The target is the ribonuclease VapC from Clostridia.

Target sequence: MKNSPKCYILDSYAVLCYLQNEPGAQEVEAILKEAQRGRAKIYITWVNLGEVYYRVWREYGKDEAAEIIELVQAWPVELLVADARLTLAAAAIKAQNRLAYADGFAIAAAELHKGLLVTGDPEIKKASRKLGFEIIWLE

Starting binder sequence: QTKEEIIEKLEVAMKKMKRTLEEIKELMEEEGDGDKKIEKKYAFALRKYKLIESQKEALEEEL

Structure prediction before any mutation:
């Protein structure tokens, strides 16, 4: 009997929560430390990272946003390219649910990788009950 | 990338951010007390610096 290492998906909420030290930031930090030690796998889609980028830009400026992209690329995470499989899975979720398109990418990544979606977004929490994917709720 | 290579990149980033923090601090002194936008930028830059510092320390503990 083999146990797989835990797999986590960070959506834009989780990343921003950690960057801004909002409630739940310590949970994200703990997950990043486990991945640094090789005990967990973390995915972030480039679409969700793009949302982090434009939100940081609007709030703090373009230079701050560029620095954040550099910082995240040094994290113990894998950044998922929006290839055809991921994109069409996200689009199917968007077509059948009232969710932001970027949320569809985070959910699709969680389903494709059988991972826990780390979020504090109430709309994603509602979707998890309907669609059956698992979440780590940030509070 | 090796852990040592990542640590080097983080050290370079910390130097750059230290300079940014000093520049923002000078602007705060010129603008005077009460400019919330500049204070917010300073707090975010300081948070980023502490996150990079923490990541570097965690990597150093694994060497």
């Amino acid at each position: 009997m083999k146990n797989s290492p835990k797999c986590y998906i960070l959506d834009s909420y989780a990343v921003l929560c950690y960057l801004q030290n909002e409630p739940g930031a310590q949970e994200v930090e703990a997950i990043l430390k486990e991945a640094q030690r090789g005990r967990a796998k973390i995915y972030i889609t480039w679409v969700n990272l793009g949302e982090v980028y434009y939100r940081v830009w609007r709030e703090y400026g373009k230079d701050e946003a560029a620095e954040i992209i550099e910082l995240v690329q040094a994290w113990p995470v894998e950044l998922l390219v929006a290839d055809a499989r991921l994109t069409l899975a996200a689009a199917a979720i968007k077509a059948q649910n009232r969710l932001a398109y970027a949320d569809g990418f985070a959910i699709a990544a969680a389903e494709l990788h059988k991972g826990l979606l780390v979020t504090g977004d109430p709309e994603i929490k509602k979707a998890s009950r309907k669609l059956g994917f698992e979440i780590i709720w940030l509070e | 990338q090796t852990k040592e290579e990542i640590i080097e990149k983080l050290e370079v980033a910390m130097k750059k951010m230290k300079r940014t923090l000093e520049e923002i601090k000078e602007l705060m002194e010129e603008e005077g007390d009460g400019d919330k936008k500049i204070e917010k930028k300073y707090a975010f830059a300081l948070r980023k610096y502490k996150l990079i510092e923490s990541q570097k320390e965690a990597l150093e503990e694994e060497l």

All structures and binding outcomes here are predictions from computer models of the complex, not measurements.

## Design 1

Is the binder swap K40M expected to keep, gain or lose binding relative to the starting design?

Result: Likely to lose binding. In the binder's second helix, K40 lies against target E59 and Y60 and forms a salt bridge with E59. Uncharged methionine only grazes them, and the binder shifts, suggesting that the charge pair helps hold it in place.

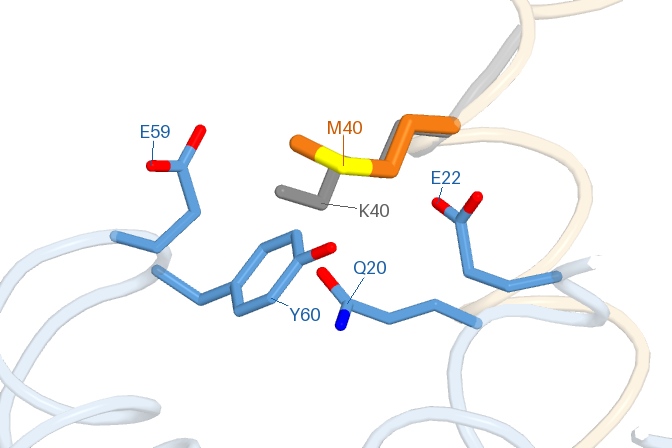
K40M near target Q20, E22, E59 and Y60, with the old binder overlaid on the new pose, the old side chain gray, the new one orange and target residues blue. The close-ups each come from a single predicted structure, whose polar contacts are dashed; the text counts only contacts that most of the models share.

## Design 2

Is it true that K48Y is predicted to bind more poorly than the running best?

Result: Yes, predicted binding is weaker. Binder K48, also in the second helix, forms salt bridges with target E64 and E67 and rests on I68. With tyrosine, no reliable binding arrangement emerges. This acidic patch probably needs a positive partner.

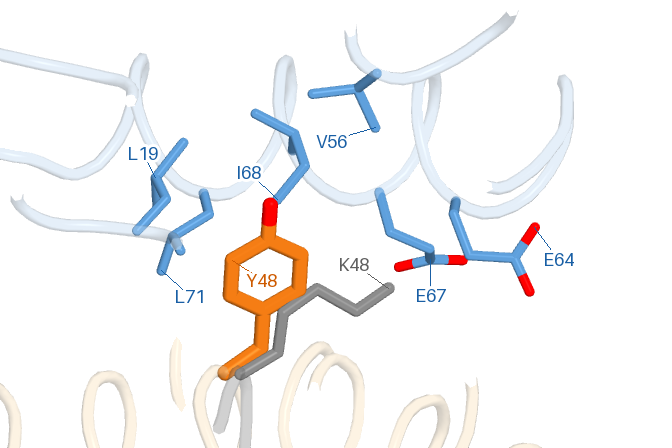
K48Y with target E64, E67, I68 and their neighbors.

## Design 3

Is E62N predicted to be better, worse or the same as the running best?

Result: About the same. Near the binder's C-terminus, E62 only brushes target Q36 and R37, and asparagine makes no lasting contact. There seems little to lose here, and the swap is not kept.

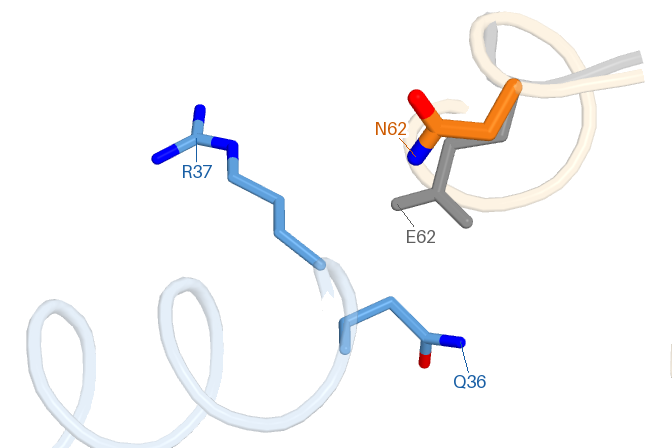
E62N beside target Q36 and R37.

## Design 4

Should we expect L51S to keep, gain or lose binding?

Result: Likely to lose binding. Binder L51, in the second helix, nestles against target Y18 and L19. Small, polar serine gives up that packing and just grazes L71. The binder shifts, and its I52 leaves target L71. Leucine's hydrophobic bulk appears to seat the helix.

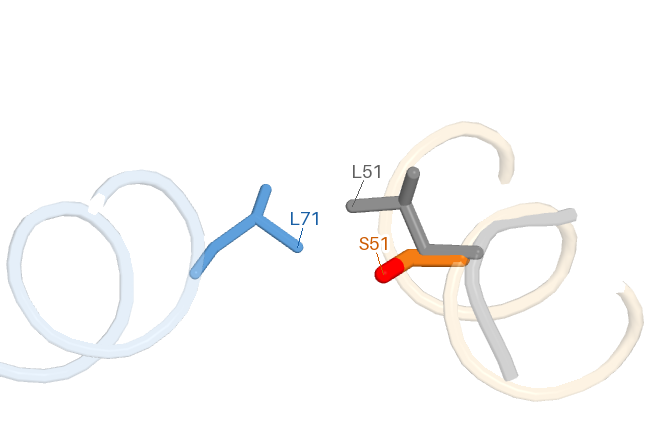
L51S near target L71, with the old binder overlaid on the new pose.

## Design 5

A colleague expects K9Y to bind more poorly than the running best. Does the prediction agree?

Result: No, it is predicted to bind much more strongly. K9, in the binder's first helix, has no stable contact with the target, whereas tyrosine packs against target A74. Its ring probably adds buried surface by bringing this helix into the interface. K9Y is carried forward.

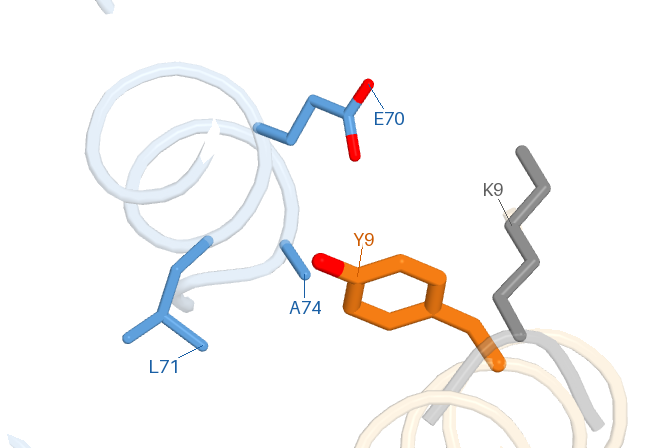
K9Y with target E70, L71 and A74.

## Design 6

Is R47Q+S54F+Q55L modelled as better, worse or the same as the running best?

Result: Much worse. All three swaps lie in the binder's second helix. Q47 retains arginine's hydrogen bond to the target's Y18 backbone. F54 packs against target L32, K33, Q36 and P76, where serine had little contact. L55 trades a hydrogen bond to the target's A74 backbone for packing on L71, A74 and W75.

Meanwhile, binder Y9 leaves target A74, and binder K40 loses its salt bridge. These losses may outweigh the new packing, but no single swap can be blamed.

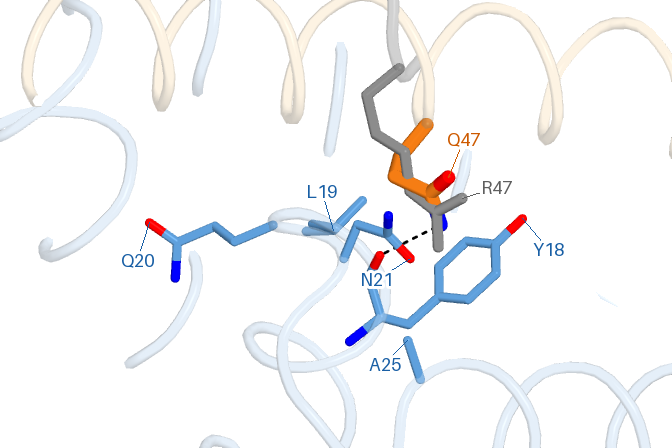
R47Q with target Y18, L19, Q20, N21 and A25.

## Design 7

Is R47L+I52L+Q55M expected to keep, gain or lose binding?

Result: Likely to lose a great deal, with no dependable pose. Leucine and methionine side chains cannot replace the hydrogen bonds from binder R47 and Q55 to the target backbone, and I52L reshapes the side chain touching target L71. Any of these could contribute.

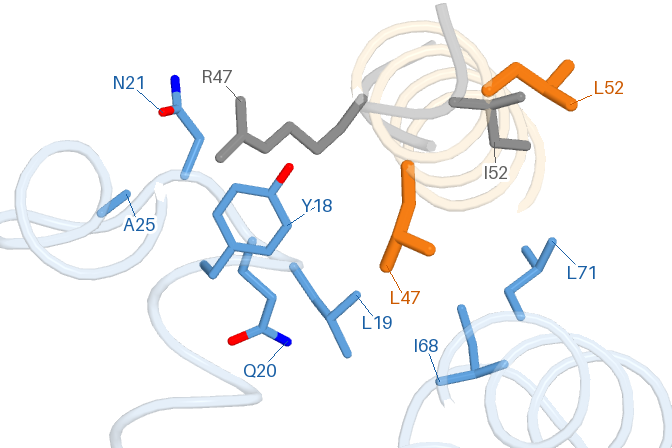
R47L and I52L with target Y18, N21, L71 and nearby residues.

## Design 8

Is it true that K3P+M17L+K41R is predicted to bind more poorly than the running best?

Result: No, predicted binding is stronger. Binder positions 3 and 17 lie in the first helix and 41 in the second. The old residues at most skim the target, and the new ones make no lasting contact. Binder Y9, however, gains packing on target L71 and a hydrogen bond to its backbone. The benefit may therefore be indirect, and it cannot be assigned to one swap. All three are carried forward.

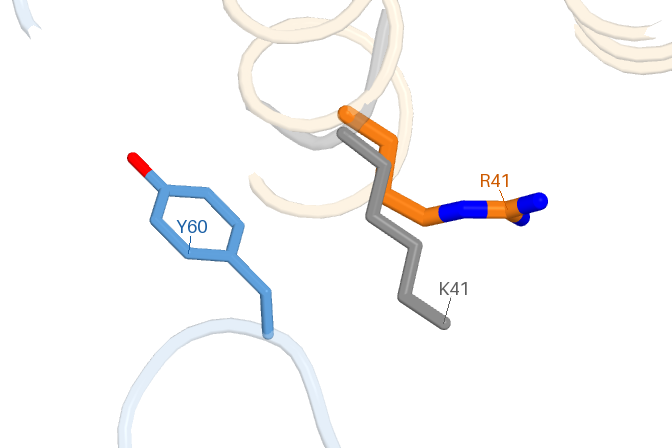
K41R near target Y60.

## Design 9

Is L51S+I52Y+S54F predicted to be better, worse or the same as the running best?

Result: Much worse. Binder S51 abandons target Y18 and L19 for L71 and W75, while Y52 loses isoleucine's contact with L71. F54 rests on target Q36, giving up the hydrogen bond that S54 makes to target K33 in the running best. The binder shifts and its Y9 loses hold of target E70 and L71, so the damage looks widespread.

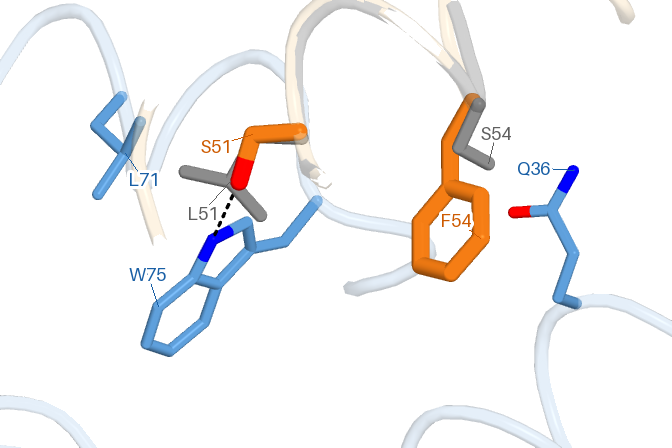
L51S and S54F with target Q36, L71 and W75, the old binder overlaid on the new pose.

## Design 10

Should we expect E62G to keep, gain or lose binding?

Result: Likely to keep it. Binder E62 makes only glancing contact with target R37, and glycine has no steady contact. As with asparagine, the side chain seems dispensable. The running best is unchanged.

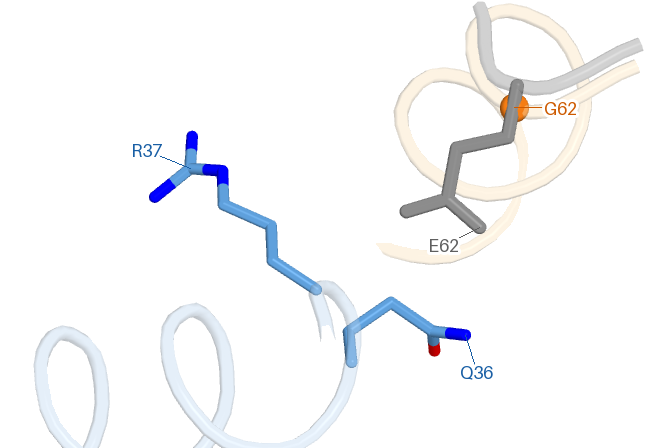
E62G beside target Q36 and R37.

## Design 11

A colleague expects L51S+S54F+Q55L to bind more poorly than the running best. Does the prediction agree?

Result: Yes, predicted binding is far weaker, and no convincing pose is found. The swaps remove the leucine that covers target Y18 and L19, along with the side chains that hydrogen-bond to target K33 and A74. Losing these neighboring supports together plausibly unseats the helix.

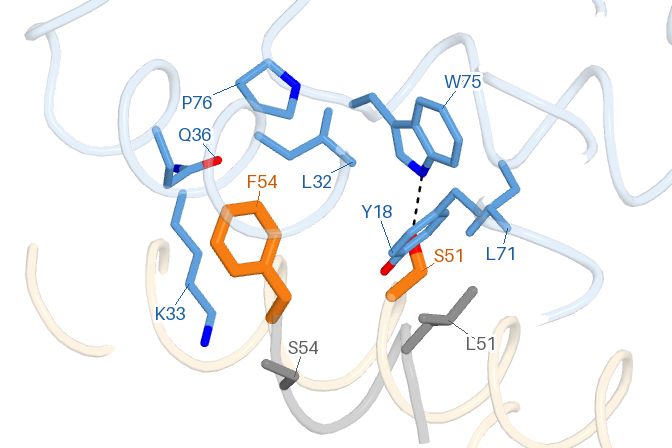
L51S and S54F with target Y18, K33, Q36, L71 and surrounding residues.

## Design 12

Is I52Y modelled as better, worse or the same as the running best?

Result: Much worse. Binder I52 packs against target L71. Tyrosine still touches L71 and adds a hydrogen bond to target E67, but the pose shifts and binder Y9 loses its contacts with target E70 and L71. The larger ring may crowd the site that positions 9 and 52 share.

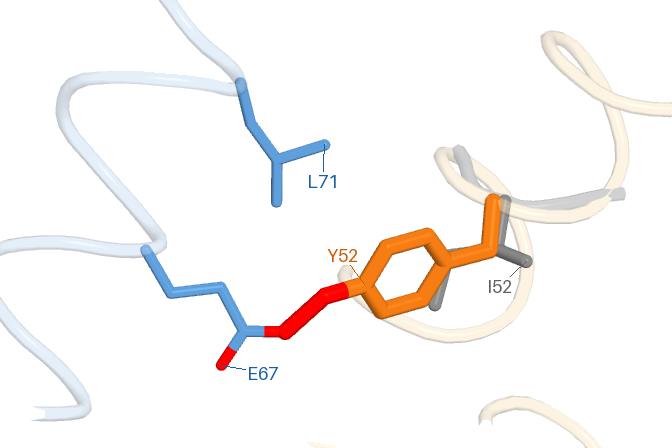
I52Y with target E67 and L71, the old binder overlaid on the new pose.

## Design 13

Is S54F alone expected to keep, gain or lose binding?

Result: Likely to lose a great deal. Binder S54 hydrogen-bonds to target K33. Phenylalanine instead lies against target E29 and K33, and binder Y9 stops packing on target L71. A bulky, nonpolar ring seems a poor match for this charged surface, which may also help explain the earlier designs containing S54F.

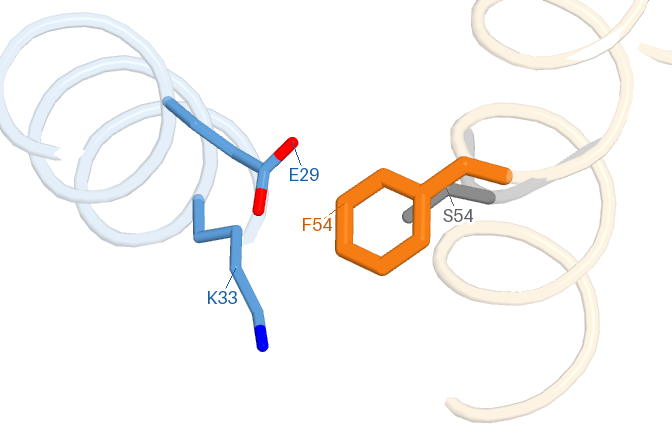
S54F with target E29 and K33.

## Design 14

Is it true that R47I is predicted to bind more poorly than the running best?

Result: Yes, far more poorly. Binder R47 hydrogen-bonds to the target's Y18 backbone and rests on N21, a loop residue. Isoleucine touches target Q20 and N21 but cannot supply that bond, and binder Y9 again loses its packing on target L71. Nonpolar contact appears to be no substitute here.

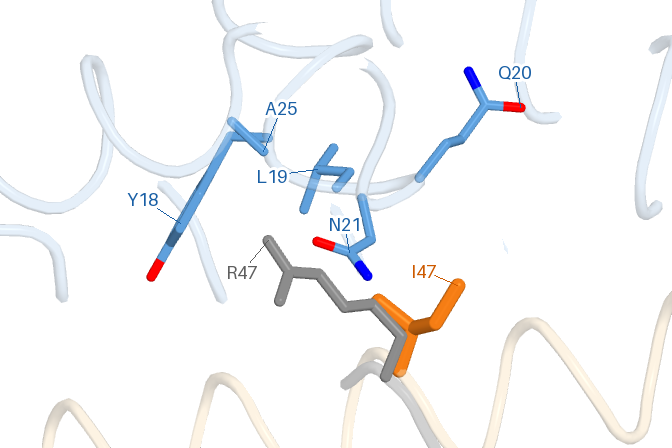
R47I with target Y18, L19, Q20, N21 and A25.

## Design 15

Is R47K predicted to be better, worse or the same as the running best?

Result: Much worse. Lysine preserves the positive charge, yet the complex has no trustworthy pose. Charge alone therefore seems insufficient. Arginine's longer reach and flat, hydrogen-bonding tip probably fit the site at target Y18 and N21 in a way that the other residues tried do not.

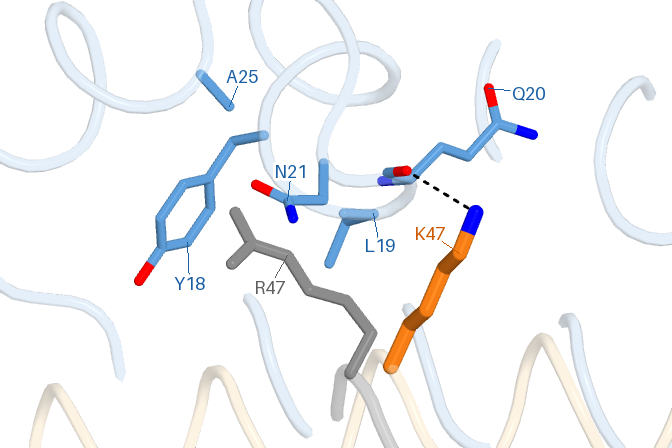
R47K with target Y18, L19, Q20, N21 and A25.

## Design 16

Should we expect F44H to keep, gain or lose binding?

Result: Likely to keep it. In the binder's second helix, F44 packs against target L19, Y60, E64 and I68. Histidine retains Y60 and E64 and adds a hydrogen bond to E64, which may offset the lost hydrophobic contacts. The swap is not kept.

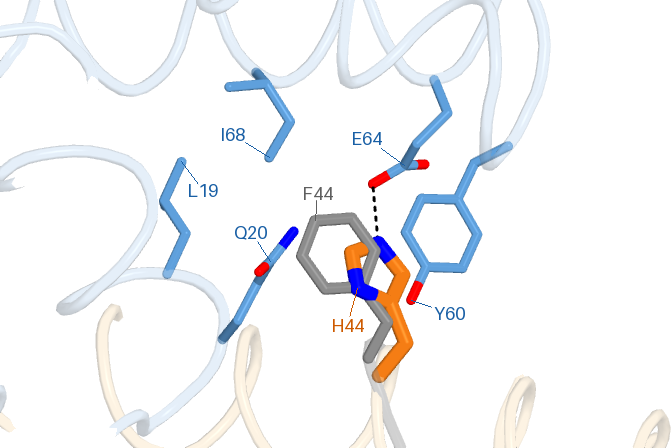
F44H with target L19, Q20, Y60, E64 and I68.

## What the predictions favor

The best design overall is design 8, which carries K3P+K9Y+M17L+K41R and is predicted to bind far better than the start.

Final binder sequence: QTPEEIIEYLEVAMKKLKRTLEEIKELMEEEGDGDKKIEKRYAFALRKYKLIESQKEALEEEL

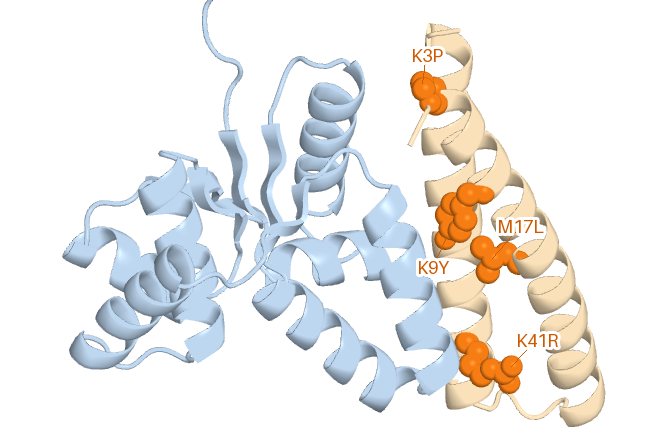
The whole final complex, with the target pale blue, the binder pale orange and the side chains that differ from the start as orange spheres.

The predictions favor a binder whose second helix carries most of the interface, supported by tyrosine at position 9 against target E70, L71 and A74. They favor positive side chains at binder positions 40 and 48, facing target E59 and the E64/E67 pair, and specifically arginine at 47 for the target's Y18 backbone.

Leucine at binder position 51 suits target Y18 and L19, isoleucine at 52 suits L71, and small, polar serine at 54 suits K33. Glutamine at 55 hydrogen-bonds to the target's A74 backbone, though it is never swapped alone. Position 44 accepts either phenylalanine or histidine, and position 62 seems to matter little.

The changes to avoid are neutralizing binder K40 or K48, replacing R47, shrinking L51 to serine, and placing large rings at 52 or 54. In these models, new contacts do not pay off when they come at the cost of Y9's hold on the target.